Side-chain edits in a minibinder against EssD

The starting design was an 86-residue minibinder with two helices, joined by a loop, lying along a largely helical stretch of the prophage lysis protein S homolog EssD. All structures and changes in binding described here were computed, not measured.

Target sequence: MKSMDKLTTGVAYGTSAGSAGYWFLQLLDKVTPSQWAAIGVLGSLVFGLLTYLTNLYFKIKEDKRKAARGE

Starting binder: SLEALKARRAELHDEIEAVIVTAITKAIGNVSKVFTALVKNGPEIPNSTLASAIMDTHNAKVDTIKEVDRLVAELDEVEAEIAAHN

Backbone model:
């Protein structure tokens, strides 16, 4: 009863997924090595900062716990 | 007075946490700028977008470390004075 609807729906999903995949592959091909390097530099800066801040955050939380105990 | 020292310690704890939250927000914002440019422009990211994100993140890192160093030094002084009372 809905077999034609299922086929039409399947073709529509397949076409949409294929278009998104093709766009993504085009993106990967067009990003230059220097642009990848710049993204890597940004990632390294963010990761290093987050690591530092995570350590600091836990240290401050421990200090607040000790202060709450009255010492 | 000891009460004033403990109040200052609590202020410094809160201030350091605020600096942490601000720094994380700025870093995430700079990454989001690059990601948004990728989605909007497809495979060609403007060089100015990449350079701006790197420079803004580097400057935020430098500013954050300087602010944290200042606050931690003051916190250490306050902790030492509190310890001297007992």
């Amino acid at each position: 009863m809905k077999s034609m609807d299922k086929l039409t729906t399947g073709v529509a999903y397949g076409t949409s997924a294929g278009s998104a995949g093709y766009w993504f592959l085009q993106l990967l091909d067009k990003v230059t090595p220097s642009q990848w390097a710049a993204i890597g530099v940004l990632g390294s800066l963010v990761f290093g900062l987050l690591t530092y801040l995570t350590n600091l955050y836990f240290k401050i939380k421990e200090d607040k716990r000790k202060a709450a105990r009255g010492e | 007075s000891l009460e004033a020292l403990k109040a200052r310690r609590a202020e410094l704890h809160d201030e350091i946490e605020a600096v942490i939250v601000t720094a994380i927000t700025k870093a995430i914002g700079n990454v989001s700028k690059v990601f948004t440019a990728l989605v909007k422009n497809g495979p060609e990211i403007p060089n100015s977008t990449l350079a701006s994100a790197i420079m803004d993140t580097h400057n935020a890192k430098v500013d954050t470390i300087k602010e944290v160093d200042r606050l931690v030094a003051e916190l250490d002084e306050v902790e030492a004075e509190i310890a001297a009372h007992n």

The middle of the interface was hydrophobic: binder I16 and I20 covered target L53, L56, Y57 and I60, while binder I54 and T57 met target A38, V41, L42 and L45. At one end, the binder's loop reached target L27, K30 and Q35. At the other, binder D14 and E17 formed salt bridges with target K64, and binder H13 and E79 lay near target D63. Each candidate was made from the best design so far, called the template.

1. After D69N, the binder showed parity with the template in predicted affinity. This helix 2 position only grazed target Y52 as either acid or amide. A salt bridge between binder E17 and target K61 disappeared at no evident cost, and the edit was not kept.

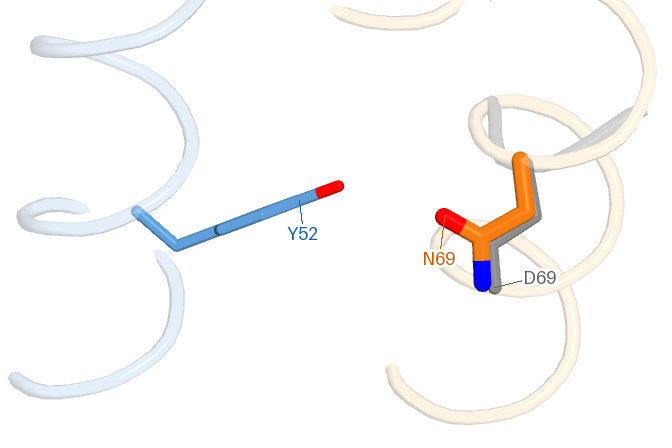
D69N beside target Y52, with the old side chain in gray, the new one in orange and the target in blue. Throughout, dashed lines are the polar contacts of just the one model drawn; a bond that most other predictions lack is treated as absent in the text.

2. The pair H13N/I54F stood far below the template in predicted binding. Binder H13 had rested against target I60, D63 and K64, and binder I54 against target A38 and V41. The variant could not be placed reliably. Asparagine may have given up packing, or phenylalanine may have crowded the target helix, but the effects could not be separated.

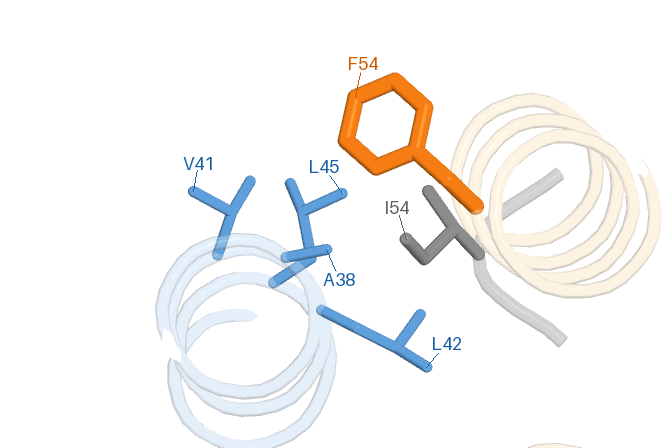
I54F with target A38, V41, L42 and L45.

3. R9T left the binder's modelled hold looser than the template's. The arginine, on helix 1, had reached target A67. A short, branched threonine probably could not span that gap and is less suited to a helix, though there was no dependable structure to check this against.

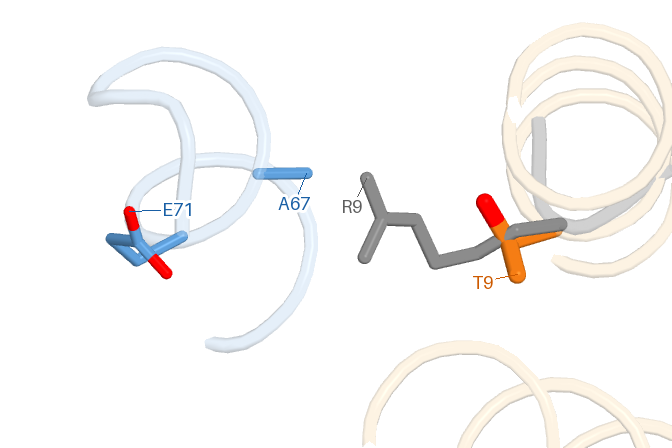
R9T, laid onto the earlier design's pose, with target A67 and E71.

4. The binder bearing P43Y/K61F was predicted to perform like the template. In the loop, tyrosine exchanged proline's contacts with target L27 and K30 for target W23. On helix 2, phenylalanine kept target L49 and added G48 and Y52. Packing elsewhere was both gained and lost, so the changes may have cancelled out. Neither edit was kept.

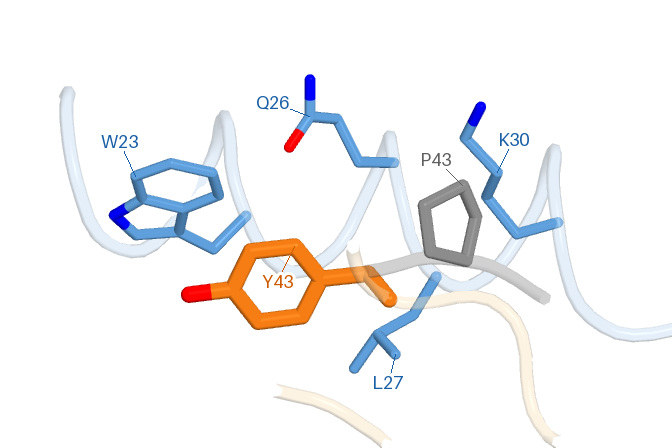
P43Y with target W23, Q26, L27 and K30.

5. After V34L/L50Q, the binder lost predicted affinity relative to the template. Binder V34 had touched target L42, and binder L50 had lain against target Q35 and A38. One edit added bulk and the other polarity, but without a trustworthy model of the complex the cause stayed open.

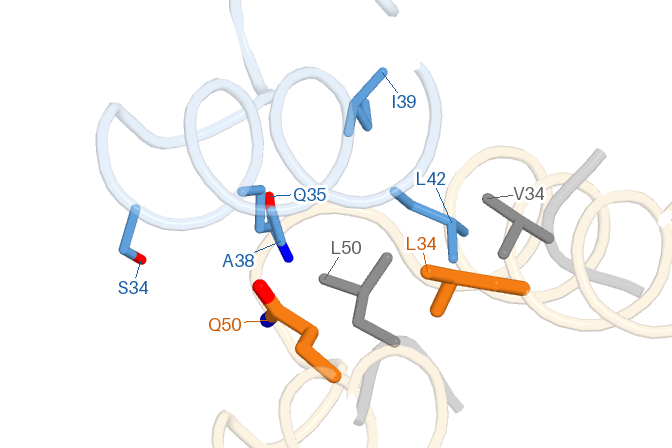
V34L and L50Q with target S34, Q35, A38, I39 and L42.

6. L38E matched the template in computed binding and was not kept. The leucine had only brushed target W23 and L27, and glutamate still brushed the latter. The position was probably exposed enough to leave a charge in water.

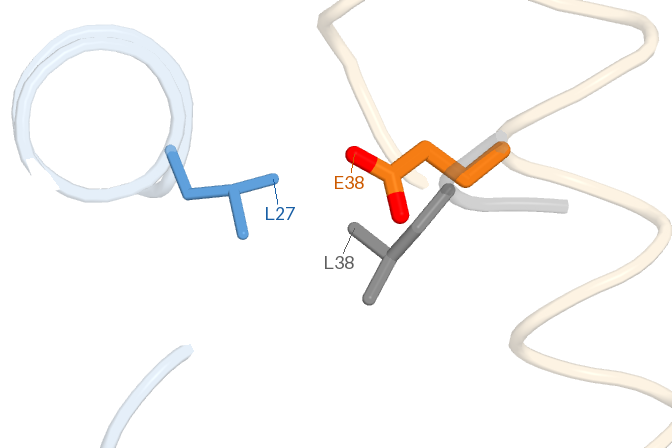
L38E beside target L27.

7. N47E/I54M loosened the predicted hold compared with the template. Binder N47 had been in marginal contact with target Q35, while binder I54 sat on target A38 and V41. No convincing bound arrangement emerged. Together with candidate 2, this suggested that isoleucine suited position 54, although a second edit clouded both comparisons.

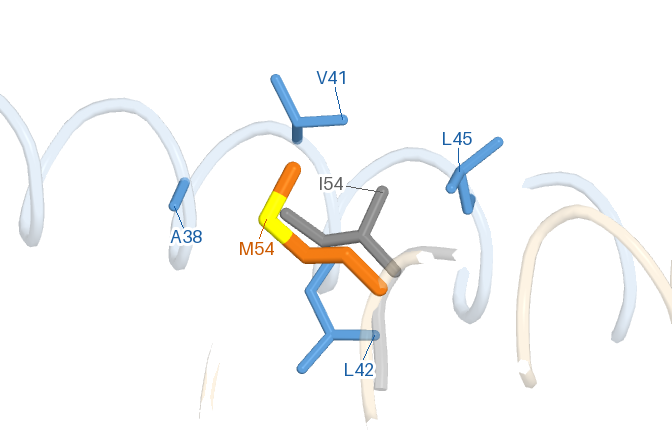
I54M with target A38, V41, L42 and L45.

8. The binder bearing E79N was predicted to outperform the template by a wide margin. Glutamate had put a negative charge beside target D63, whereas the neutral asparagine hydrogen-bonded to it, as binder H13 now did too. Binder I65 also gained packing with target Y52. Replacing repulsion with a hydrogen bond probably outweighed the losses, which included the salt bridge from binder D14 to target K64. This candidate became the template.

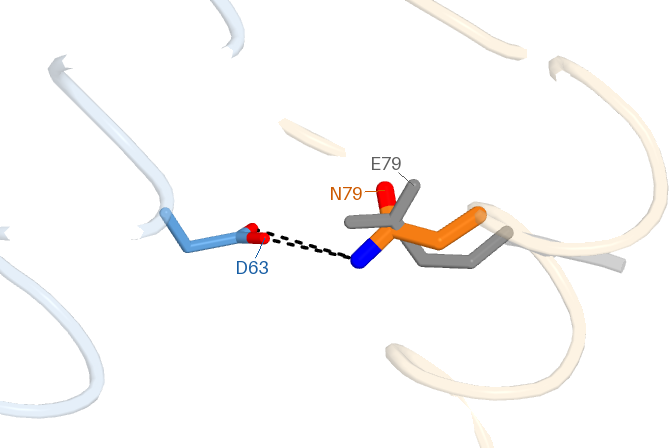
E79N beside target D63.

9. After I24L, predicted affinity was level with the new template. Both isomers leaned on target L53 from helix 1, apparently supplying much the same hydrophobic surface. Isoleucine stayed.

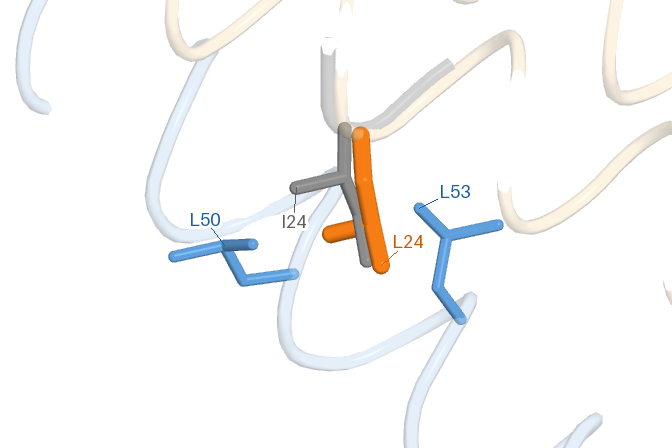
I24L with target L50 and L53.

10. L50E stood even with the template in modelled binding and was not kept. Glutamate preserved the packing against target Q35 and A38, presumably through its methylene groups. That tolerance made polarity at binder position 50 a doubtful explanation for candidate 5.

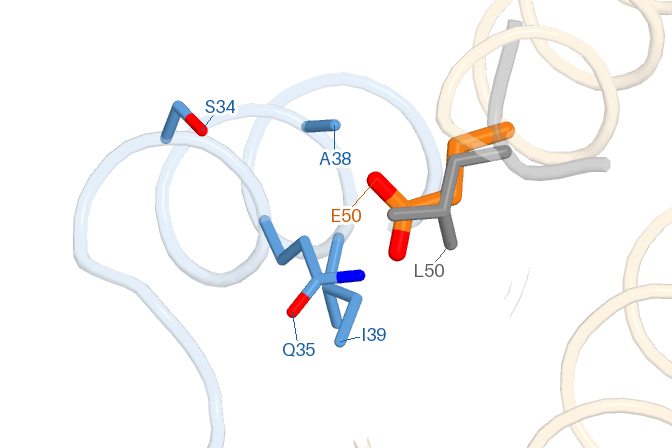
L50E with target S34, Q35, A38 and I39.

11. I24V/L75F left the computed hold weaker than the template's. The smaller valine met target L50 instead of L53. Binder L75 had skimmed target I60 and D63, and phenylalanine pressed against both as well as target K59. Less cover on target L53, or a ring beside the acidic target D63, could have been responsible, but neither edit was tested alone.

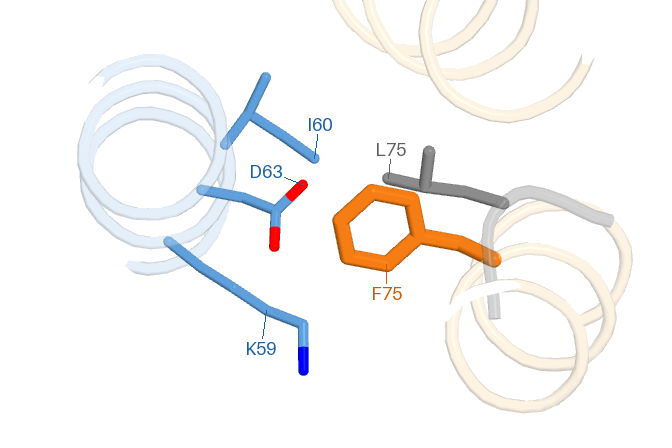
L75F with target K59, I60 and D63.

12. The binder bearing I16M was expected to bind about as well as the template. Methionine retained target I60 but lost target L56, so a flexible hydrophobic side chain seemed adequate here. The template was unchanged.

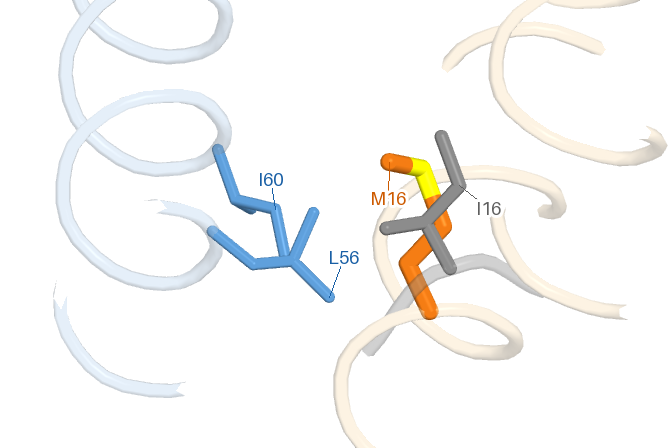
I16M with target L56 and I60.

13. After N79D, predicted affinity fell below the template's. The hydrogen bond to target D63 gave way to two neighboring negative charges. Aspartate is nearly the size of asparagine, so this pointed to the neutral amide, more than the shorter side chain, as the advantage of E79N.

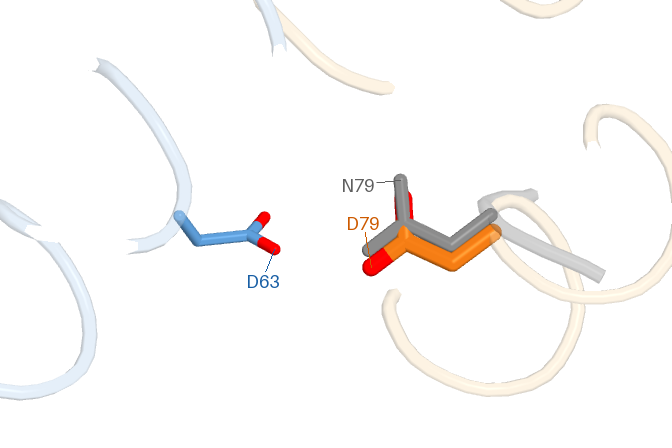
N79D beside target D63.

14. The pair I16Q/L75M underperformed the template in predicted binding. Glutamine kept target I60 but not L56, and methionine made no lasting contact with the target. Binder H13 and N79 both lost their hydrogen bonds to target D63. Since I16M had shed target L56 without penalty, those bonds or glutamine's polarity were likelier causes, though the blame could not be assigned to one edit.

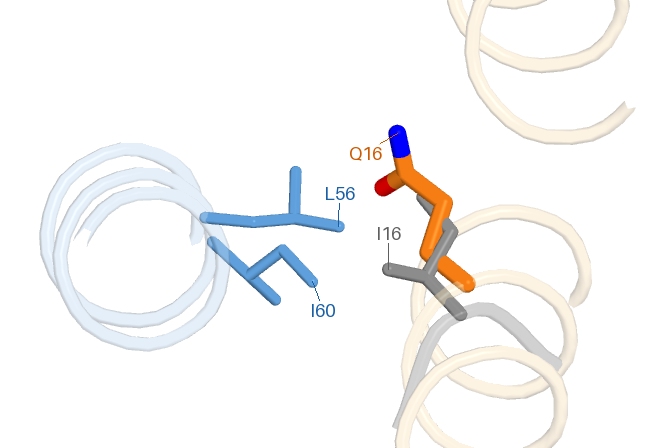
I16Q with target L56 and I60.

15. V39L left the modelled hold as it was and was not kept. Neither side chain engaged the target consistently from this spot late in helix 1, so the extra carbon presumably had little to act on.

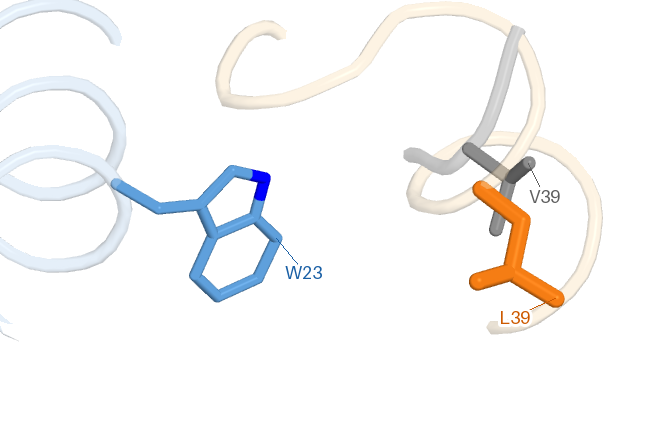
V39L with target W23.

16. The binder bearing H13D was predicted to underperform the template. Aspartate still sat against target I60, D63 and K64, but replaced histidine's hydrogen bond to D63 with a like charge. The return of the salt bridge between binder D14 and target K64 did not make up for it. As at binder position 79, repulsion was the likely reason.

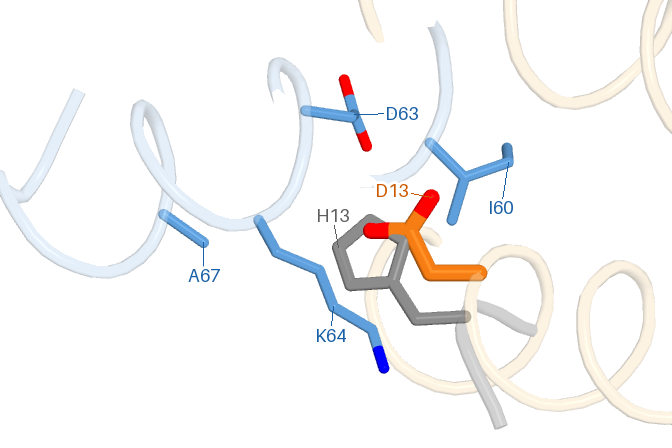
H13D with target I60, D63, K64 and A67.

17. After P43G/V68S, the binder gained predicted affinity over the template, and both edits were kept. Proline had packed against target K30, while glycine only skirted target L27, K30 and V31. Serine gave up valine's contact with target L56, but stayed against target Y52 and hydrogen-bonded to it. Binder D69 also bonded to that tyrosine, and binder A53 and T64 picked up target L42 and L49, respectively. A smaller side chain or a more flexible loop may have let helix 2 settle closer, but the credit belonged to the pair.

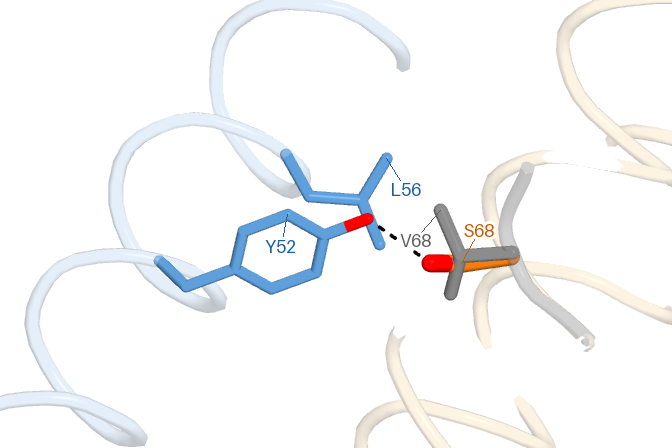
V68S with target Y52 and L56.

The best design overall was candidate 17, carrying P43G/V68S/E79N. Its predicted binding was far better than the starting design's, and its interface was modelled with confidence.

Final binder: SLEALKARRAELHDEIEAVIVTAITKAIGNVSKVFTALVKNGGEIPNSTLASAIMDTHNAKVDTIKESDRLVAELDEVNAEIAAHN

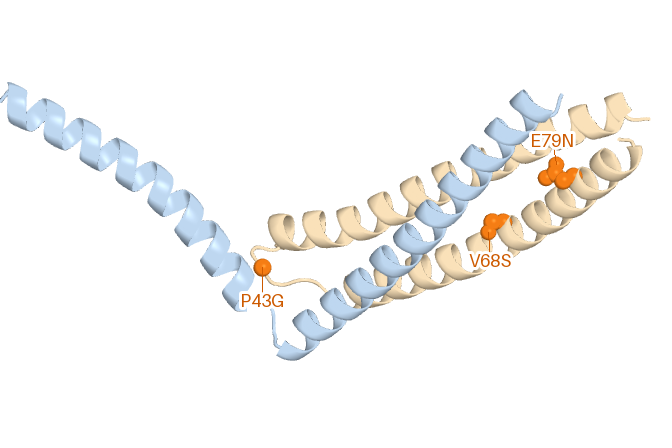
The final complex, with the target in pale blue, the binder in pale orange and the side chains that differ from the start as orange spheres.

The predictions most clearly favored neutral hydrogen-bonding side chains around target D63, namely histidine at binder position 13 and asparagine at 79. Along the target's nonpolar stretch, the favored design packed binder I16, I20, A23, I24, I54 and T57, with methionine tolerated at 16 and leucine at 24. It met target Y52 with binder I65 and hydrogen bonds from binder S68 and D69, although the serine was only tested alongside glycine at 43. At the ends, binder N47 and the backbone of I45 bonded to target Q35, and the long binder R9 reached target A67.

The main thing the predictions argued against was an acidic residue at binder position 13 or 79. They also disfavored threonine at 9 and, less certainly because the edits came in pairs, replacing binder I54 or L75. Adding aromatic bulk for extra contact brought no predicted gain in any combination tried.